The target is a lipocalin-like domain-containing protein from an unclassified Sphingobacterium, and the sequence shown may be just one domain of it. The site spans several beta strands, a short helix and neighbouring loops, including the C-terminal tail.

Target sequence: MMIKKSNDKFFILLLSLILVISCRNPVKETLRGNWIIQSMNHDSEDILHTLEANMMSFHKNGECSFARTSKDRLGLGSWYFIKDTLVIDGGISPFSGKYLVEVKTDEDEVLIHLRSAETDIKATKMLLSF

The binder is an 86-residue helical minibinder, starting from: DDDEEIEEMIEEMRKKMAKYAKKNGMDYKDPEALFTDKTLKNNFEFMKEMWEKENKDKEISNEDIYKMLFQYLKFIFRIEDRREQQ

Structure prediction before any mutation:
């Protein structure tokens, strides 16, 4: 009975498919998580002090959560990539847009710079330790 | 009341930051110059909401949120201290 031979070929094919699917955008992997916003400009104006919280999060399910502003209390949006461009879609005006994303890893810091036509954000990744 | 508890935790956090800066020989900076009490309280609540969103089956205590926020404040405070010395 040669069932082992047939199962091995199927298993190898399945593993190969999984590996191809797992070739993900490394920027997208780094972006997932929680961030402390260190600077934020909107329409060339420094608006960091207007945020109720200086944090933002990008979740696995394509949702993102932003620092609440006095104007928008929900702070929820969607995020995805079109090629190398990060798209943030949602109800929070200063965060919505299409961003060029730059990542810098420096020893024990992960830094990100998000730049759109209207908004410039610099943030440091939060290290979760429990 | 959660607001009162969080405000007490923020005051304790500021005291610990002052001790941390003194112990490490850093130039002391008023944490309010970097983060207002309102911003710290909102950061506390944001972290709790995000933790619970990512961990639907588990709650997180205010003490655990406090510990995480304190670690991030130390980290940010060091970054700002280095930038001002350059």
């Amino acid at each position: 009975m040669m069932i082992k031979k047939s199962n091995d070929k199927f298993f190898i094919l399945l593993l190969s498919l999984i590996l191809v699917i797992s070739c993900r955008n490394p920027v997208k992997e780094t972006l997932r998580g929680n961030w402390i916003i260190q600077s934020m400009n909107h329409d060339s104006e420094d608006i960091l002090h207007t945020l109720e919280a200086n944090m933002m999060s990008f979740h696995k399910n394509g949702e993102c959560s932003f620092a609440r502003t006095s104007k928008d209390r929900l702070g929820l949006g969607s995020w995805y990539f079109i090629k190398d461009t990060l798209v943030i879609d949602g109800g929070i005006s200063p965060f919505s847009g299409k961003y060029l994303v730059e990542v810098k890893t420096d020893e024990d810091e992960v830094l990100i710079h998000l730049r759109s036509a209207e908004t410039d954000i610099k943030a440091t990744k939060m290290l979760l330790s429990f | 009341d959660d607001d009162e508890e969080i405000e007490e935790m923020i005051e304790e956090m500021r005291k610990k930051m002052a001790k941390y800066a003194k112990k490490n020989g850093m130039d002391y900076k008023d944490p309010e110059a970097l983060f207002t009490d309102k911003t710290l309280k909102n950061n506390f609540e944001f972290m709790k909401e995000m933790w619970e969103k990512e961990n639907k089956d588990k709650e997180i205590s205010n003490e655990d949120i406090y510990k995480m926020l304190f670690q991030y404040l130390k980290f940010i405070f060091r970054i700002e201290d280095r930038r001002e010395q350059q």

All structures and binding outcomes here are computed, and none has been measured. The starting design, which has no reliable predicted placement on the target, is the first running best. Each candidate is built on the running best and compared with it. Swaps always refer to the binder.

Looking at K53F and E54L, the predicted call is essentially no change in binding. Neighbouring charged residues on binder helix 2 become hydrophobic, but neither version docks convincingly, so there are no contacts to compare. The starting design stays.

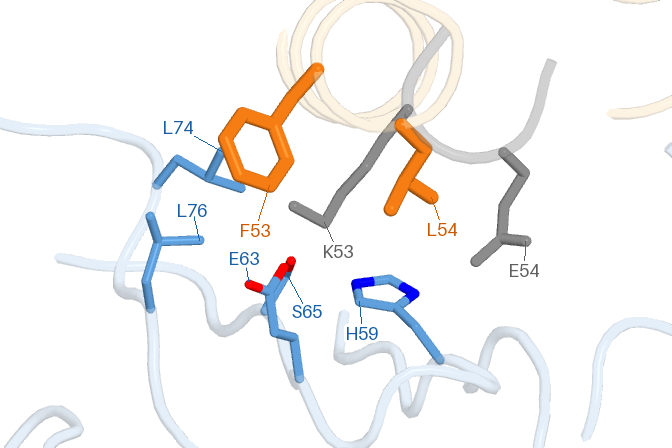
K53F and E54L near target His59, Glu63 and Ser65, with old side chains gray, new ones orange and target residues blue. Each close-up shows one of several predicted models, with close polar atoms joined by dashes; a bond that most other predictions lack is treated as absent in the text.

Calculations indicate that N42I, F75Q, I76P and R82E together disfavor complex formation. The placement remains uncertain. Proline may disrupt binder helix 3, but its effect cannot be separated from the rest, and none is kept.

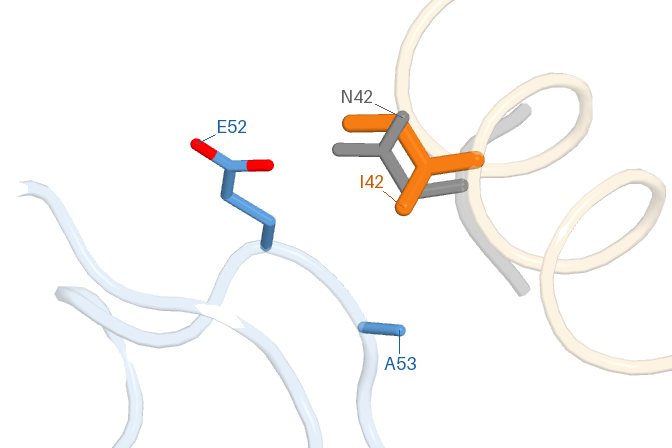
N42I with target Glu52 and Ala53.

For N42D with R83G, predicted binding is weakened relative to the running best. Both swaps make the binder more negative, and glycine tends to loosen a helix. With no dependable complex, the cause stays open and the pair is dropped.

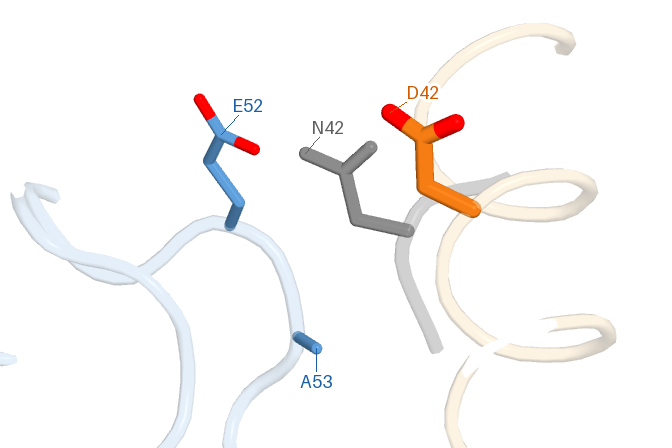
N42D beside target Glu52 and Ala53.

N42W and F46Y bring a predicted loss in complex formation. They add a bulky indole and a hydroxyl one turn apart on binder helix 2. The binder still finds no settled position, so contacts offer no explanation.

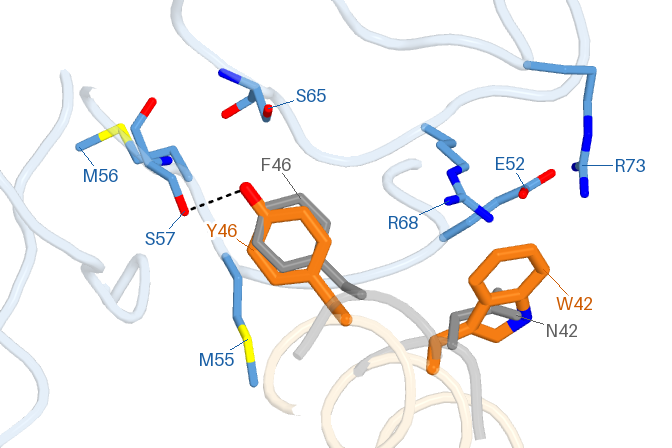
F46Y and N42W among target Glu52, Met55, Ser57, Ser65 and Arg68.

If F46S were made, binding would probably be compromised. Serine removes an aromatic ring from binder helix 2, perhaps taking away useful packing surface, though there is no trustworthy complex to check this against. Phe46 stays.

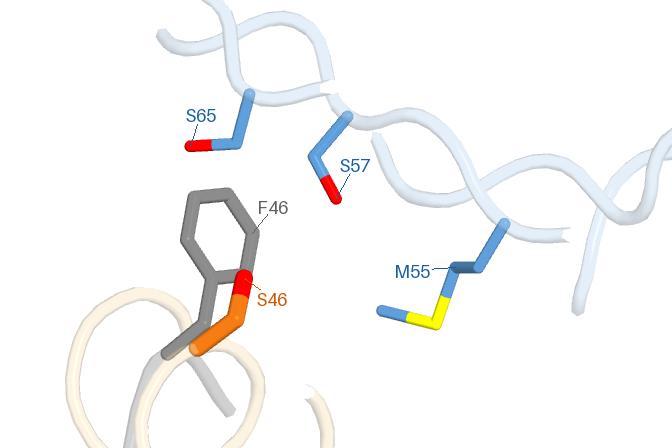
F46S with target Met55, Ser57 and Ser65, the old binder overlaid on the new pose.

N43L, K53T, L69V and I79T may render the binder less potent than the running best, by prediction. Threonine and valine are beta-branched and generally less comfortable in helices, but the docking is again too uncertain to interpret. The starting design is still the running best.

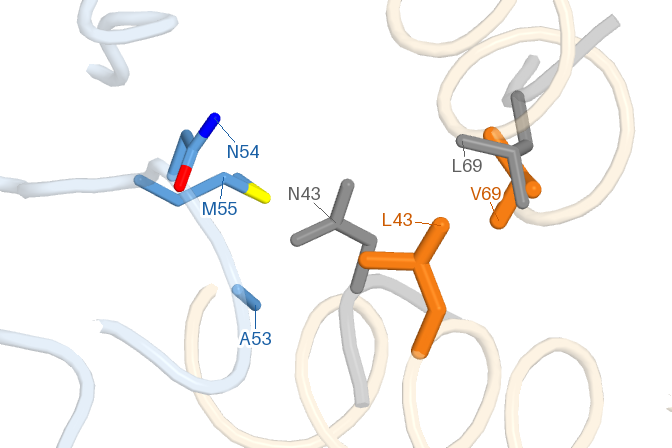
N43L and L69V, with target Ala53, Asn54 and Met55.

Looking at F75Q alone, the predicted call is greatly enhanced binding. A well-defined complex now appears. Gln75, on binder helix 3, rests against target Ile36, Met126 and Leu127 and hydrogen bonds to the backbone of Lys125 and Leu127. An amide can both donate and accept hydrogen bonds, which phenylalanine cannot, so it plausibly anchors the binder to this exposed backbone. The earlier candidate containing F75Q evidently masked its benefit with the accompanying swaps. This becomes the running best.

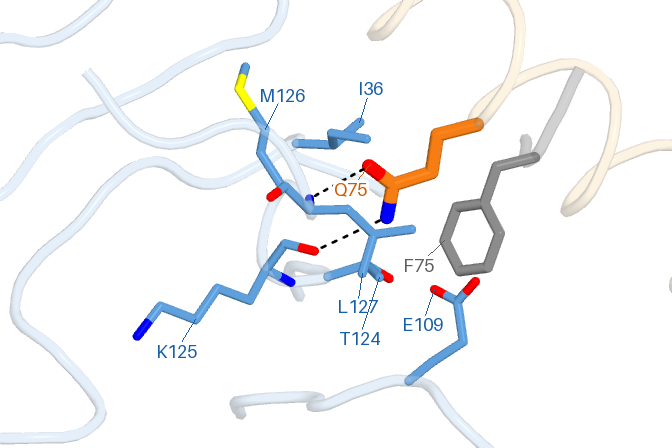
F75Q with target Ile36, Lys125, Met126 and Leu127.

Calculations indicate that E54P, M68I, R82T and R83Q strongly disfavor the complex. In the running best, binder Glu54 hydrogen bonds to target His59, Met68 lies against Leu128 and Phe130, Arg82 forms salt bridges with Glu107 and Glu109, and Arg83 hydrogen bonds to Gln38. The candidate no longer docks reliably. Proline in helix 2 and the loss of charge pairing are both plausible causes, and the set is discarded.

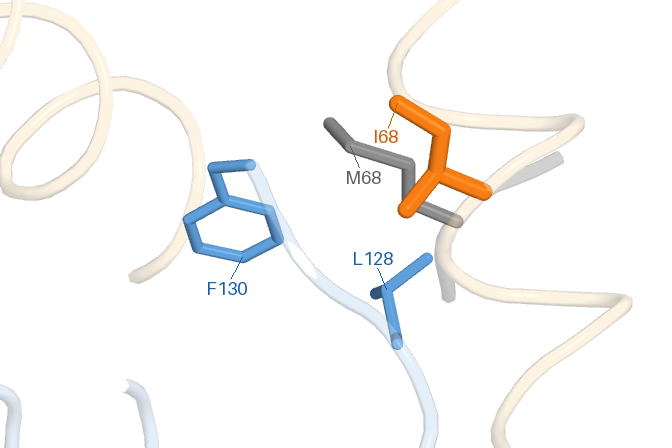
M68I with target Leu128 and Phe130, the variant overlaid on the earlier design's pose.

For T39K, predicted binding is about unchanged. Thr39 on binder helix 2 only grazes target Glu52, whereas the longer lysine reaches the backbone of Leu48 with a hydrogen bond and leans on Asn54. Elsewhere, binder Asn43 gains a hydrogen bond to target Asn54, while Glu54 loses its bond to target His59. Gains and losses seem to cancel, and the running best stands.

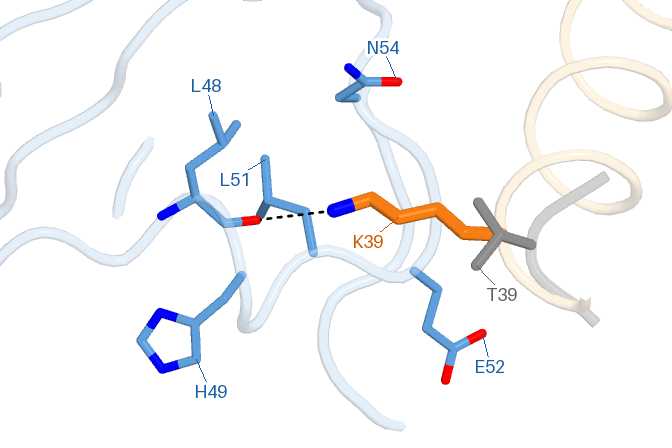
T39K among target Leu48, Glu52 and Asn54.

R83E brings a predicted loss in complex formation. Arg83 on binder helix 4 hydrogen bonds to target Gln38, while glutamate finds no lasting partner. The reversed charge may also sit poorly near target Glu107 and Glu109. New packing by binder Phe46 and Met50 on target Leu74 does not compensate, so Arg83 stays.

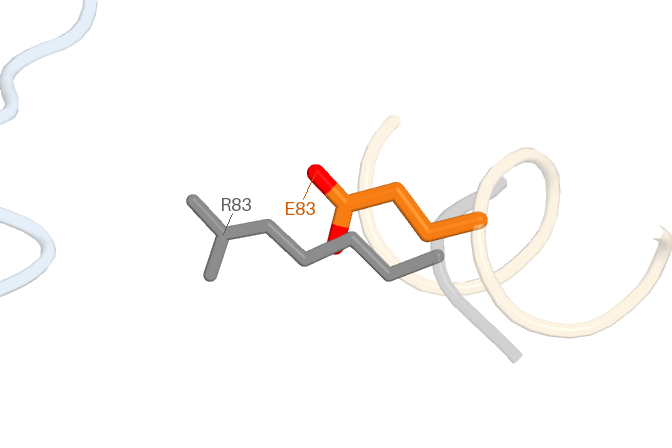
R83E, the old binder overlaid on the new pose, with no target residue close enough to draw.

If E54R were made, binding would probably suffer. Binder Glu54 hydrogen bonds to target His59 and packs against His59 and Phe130. Arginine keeps the hydrogen bond and adds others to Asn34 and the Phe130 backbone, giving up the packing on His59. The contacts do not readily explain the decline, a reminder that extra hydrogen bonds need not help. The swap is dropped.

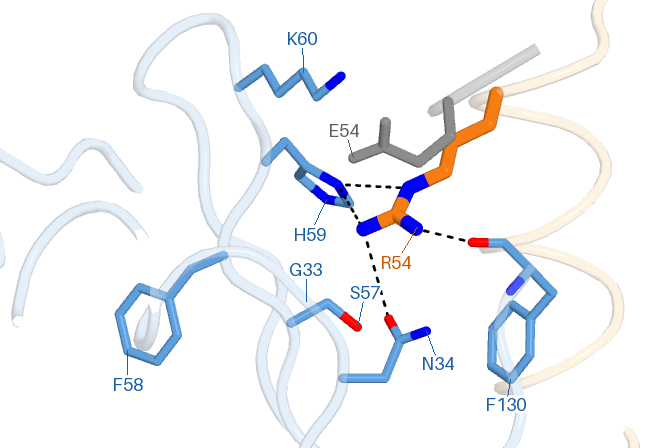
E54R with target Asn34, His59 and Phe130.

F46Y, M50W, E54F and Q75N are predicted to render the binder far less potent. Beforehand, binder Phe46 nestles against target Ala53, Met55, Met56, Ser65 and Phe66, and Met50 touches Ser57 and Phe130. Afterwards there is no credible placement. Asparagine may be too short for the backbone bonds Gln75 makes, and the larger rings may crowd helix 2, but no swap is isolated. None is kept.

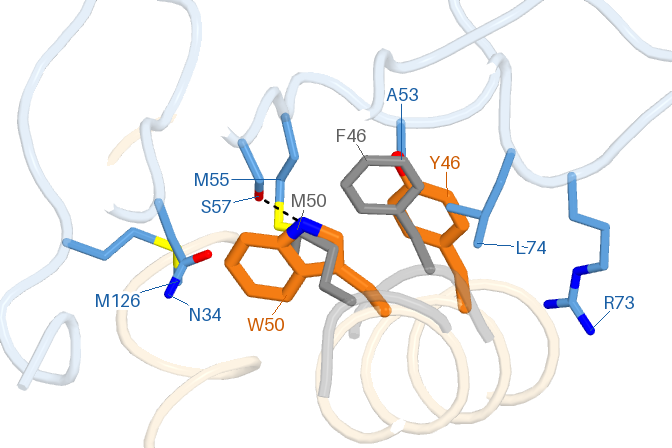
F46Y and M50W with target Ala53, Met55, Ser57 and Leu74.

Looking at T39K, F46Y, E49A and I79L, the predicted call is enhanced binding. Binder Tyr46 keeps the ring's packing on target Met55, Met56 and Phe66, extends it to Ala67 and Leu74, and hydrogen bonds to Ser57 and the backbone of Ser57 and Ser65. A hydroxyl seems suited to this partly polar patch.

Lys39 now bonds to the target Leu51 backbone. Ala49 gives up a salt bridge with target Arg68 and just brushes Leu74, while Leu79, in a binder loop, adds target Glu109 to its contact with Thr124. T39K was neutral alone and F46Y appeared in poorer candidates, so the credit belongs to the combination, which becomes the running best.

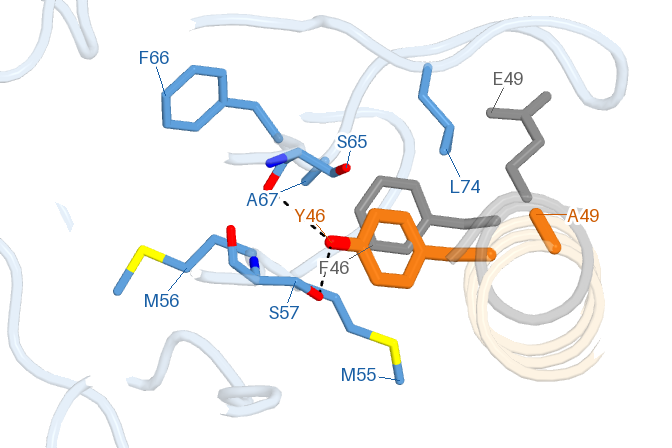
F46Y and E49A with target Met55, Ser57, Ser65 and Leu74.

Calculations indicate that N42V with Q75F strongly disfavors the complex. Binder Val42 still touches target Glu52 and Ala53 but cannot make asparagine's hydrogen bond to the Glu52 backbone. Phe75 lies against Glu109 and Thr124, without glutamine's bonds to Glu109 and the backbone of Lys125 and Leu127. Binder Arg78 also loses its salt bridge to Glu109. Given the effect of F75Q alone, the reversal is probably a major cause, though Val42 may contribute. Both are rejected.

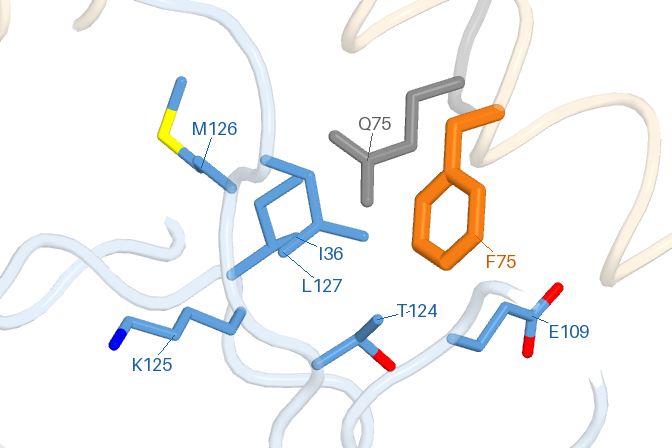
Q75F with target Glu109, Thr124, Lys125 and Leu127.

For M68Q with L79I, predicted binding is weakened. On binder helix 3, the more polar Gln68 keeps methionine's contact with target Leu128 but loses Phe130. Ile79 leaves Glu109 and Thr124 and scarcely reaches Gln38. Binder Arg78 and Arg82 also lose salt bridges to target Asp108, and Arg83 its bond to Gln38. Either swap could be loosening the interface, so Met68 and Leu79 stay.

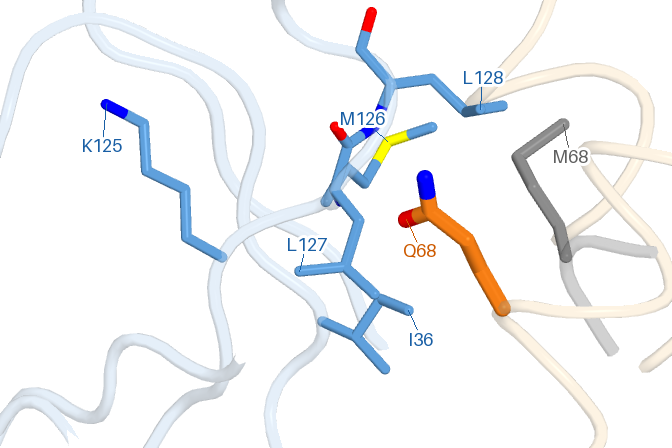
M68Q with target Met126, Leu127 and Leu128, the old binder overlaid on the new pose.

K53Y makes little difference to predicted complex formation. Binder Lys53 rests on target His59 and forms a salt bridge with Glu63. Tyrosine keeps the His59 contact and hydrogen bonds to Asn61 and Glu63 instead. This looks like an even trade of polar interactions, and the running best keeps its lysine.

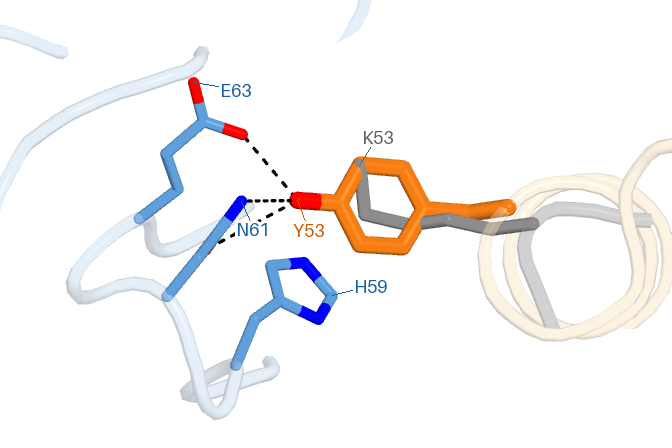
K53Y with target His59, Asn61 and Glu63.

If E45Q, M47Y, K53M and R82Y were made, binding would probably be severely compromised. Binder position 45 has no steady partner either way. Tyr47 keeps methionine's contacts with target Met55 and Met126 but not Phe130. Met53 loses the salt bridge to Glu63, and Tyr82 those to Glu107 and Asp108. The binder shifts, and its Met50, Glu54 and Met68 lose packing on the target's tail. Lost charge pairs and a bulky ring at 47 are both suspects, and the set is dropped.

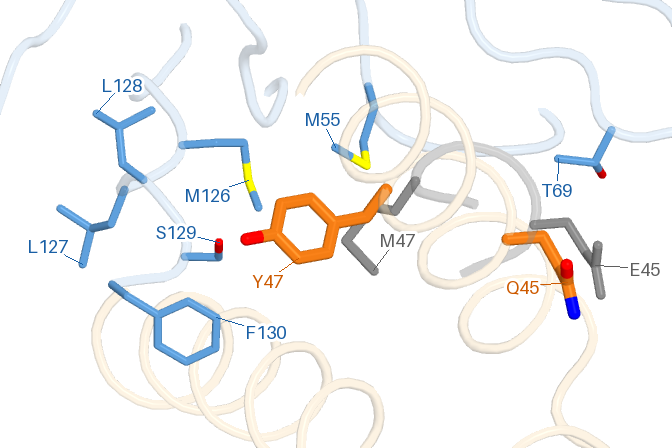
M47Y and E45Q, with target Met55, Met126, Leu128 and Phe130.

A18L with M47L is predicted to render the binder more potent. Position 18, on binder helix 1, has no steady target contact before or after, so any effect is presumably indirect. Leu47 keeps target Met55 and Met126 and exchanges Phe130 for Leu128, so a compact aliphatic side chain appears to fit this hydrophobic cluster. The binder shifts, bringing its Leu34 onto target Leu48 and letting Tyr28 and Lys39 hydrogen bond to the His49 backbone, at the cost of some packing on Glu52 and Ala53. Neither swap is tested alone, and both are carried forward.

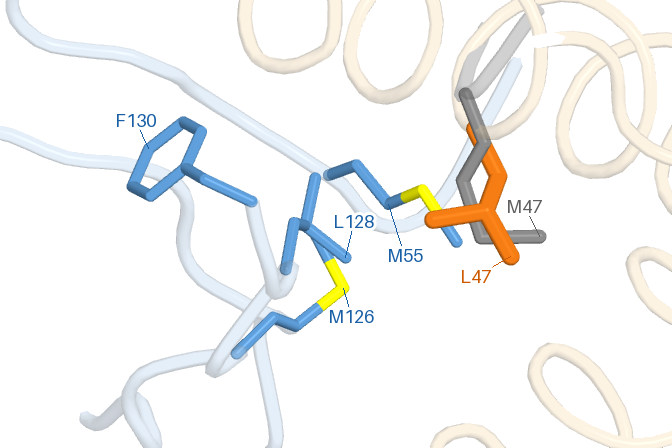
M47L with target Met55, Met126, Leu128 and Phe130.

That candidate is the best overall, with a confidently modelled interface and far better predicted binding than the start. It carries A18L, T39K, F46Y, M47L, E49A, F75Q and I79L.

Final sequence: DDDEEIEEMIEEMRKKMLKYAKKNGMDYKDPEALFTDKKLKNNFEYLKAMWEKENKDKEISNEDIYKMLFQYLKQIFRLEDRREQQ

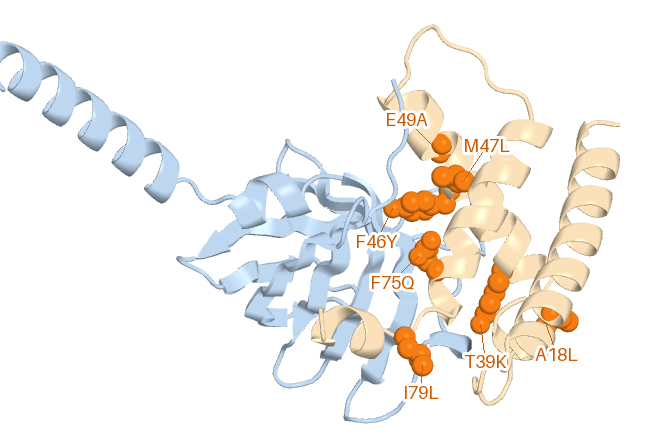
The whole final complex, target pale blue and binder pale orange, with side chains that differ from the start as orange spheres.

For this target, the predictions favor a binder that combines hydrophobic packing with hydrogen bonds to exposed backbone. Glutamine at binder position 75 has the clearest support. In the final model it rests on target Ile36 and bonds through its own backbone to Gln38, while binder Tyr72 packs on Met126 and now bonds to the Leu127 backbone.

Helix 2 carries much of the rest. The favored design has tyrosine at 46, its ring against target Met55 and its hydroxyl toward Ser57 and Ser65, and leucine at 47 among Met55, Met126 and Leu128, though both arrived with other swaps. Polar Lys39, Asn42 and Asn43 bond to the target backbone between His49 and Asn54, with binder Tyr28 and Leu34 covering target Leu48. Position 53 accepts lysine or tyrosine, and Arg78 supplies a positive charge for target Glu109.

The predictions argue against phenylalanine at 75, serine at 46, arginine at 54 and glutamate at 83. More tentatively, since these came only in combinations, they discourage prolines in the interface helices, shortening Gln75, replacing Asn42 or Met68, and removing the charge of Arg82 near the target's acidic Glu107 to Glu109 stretch.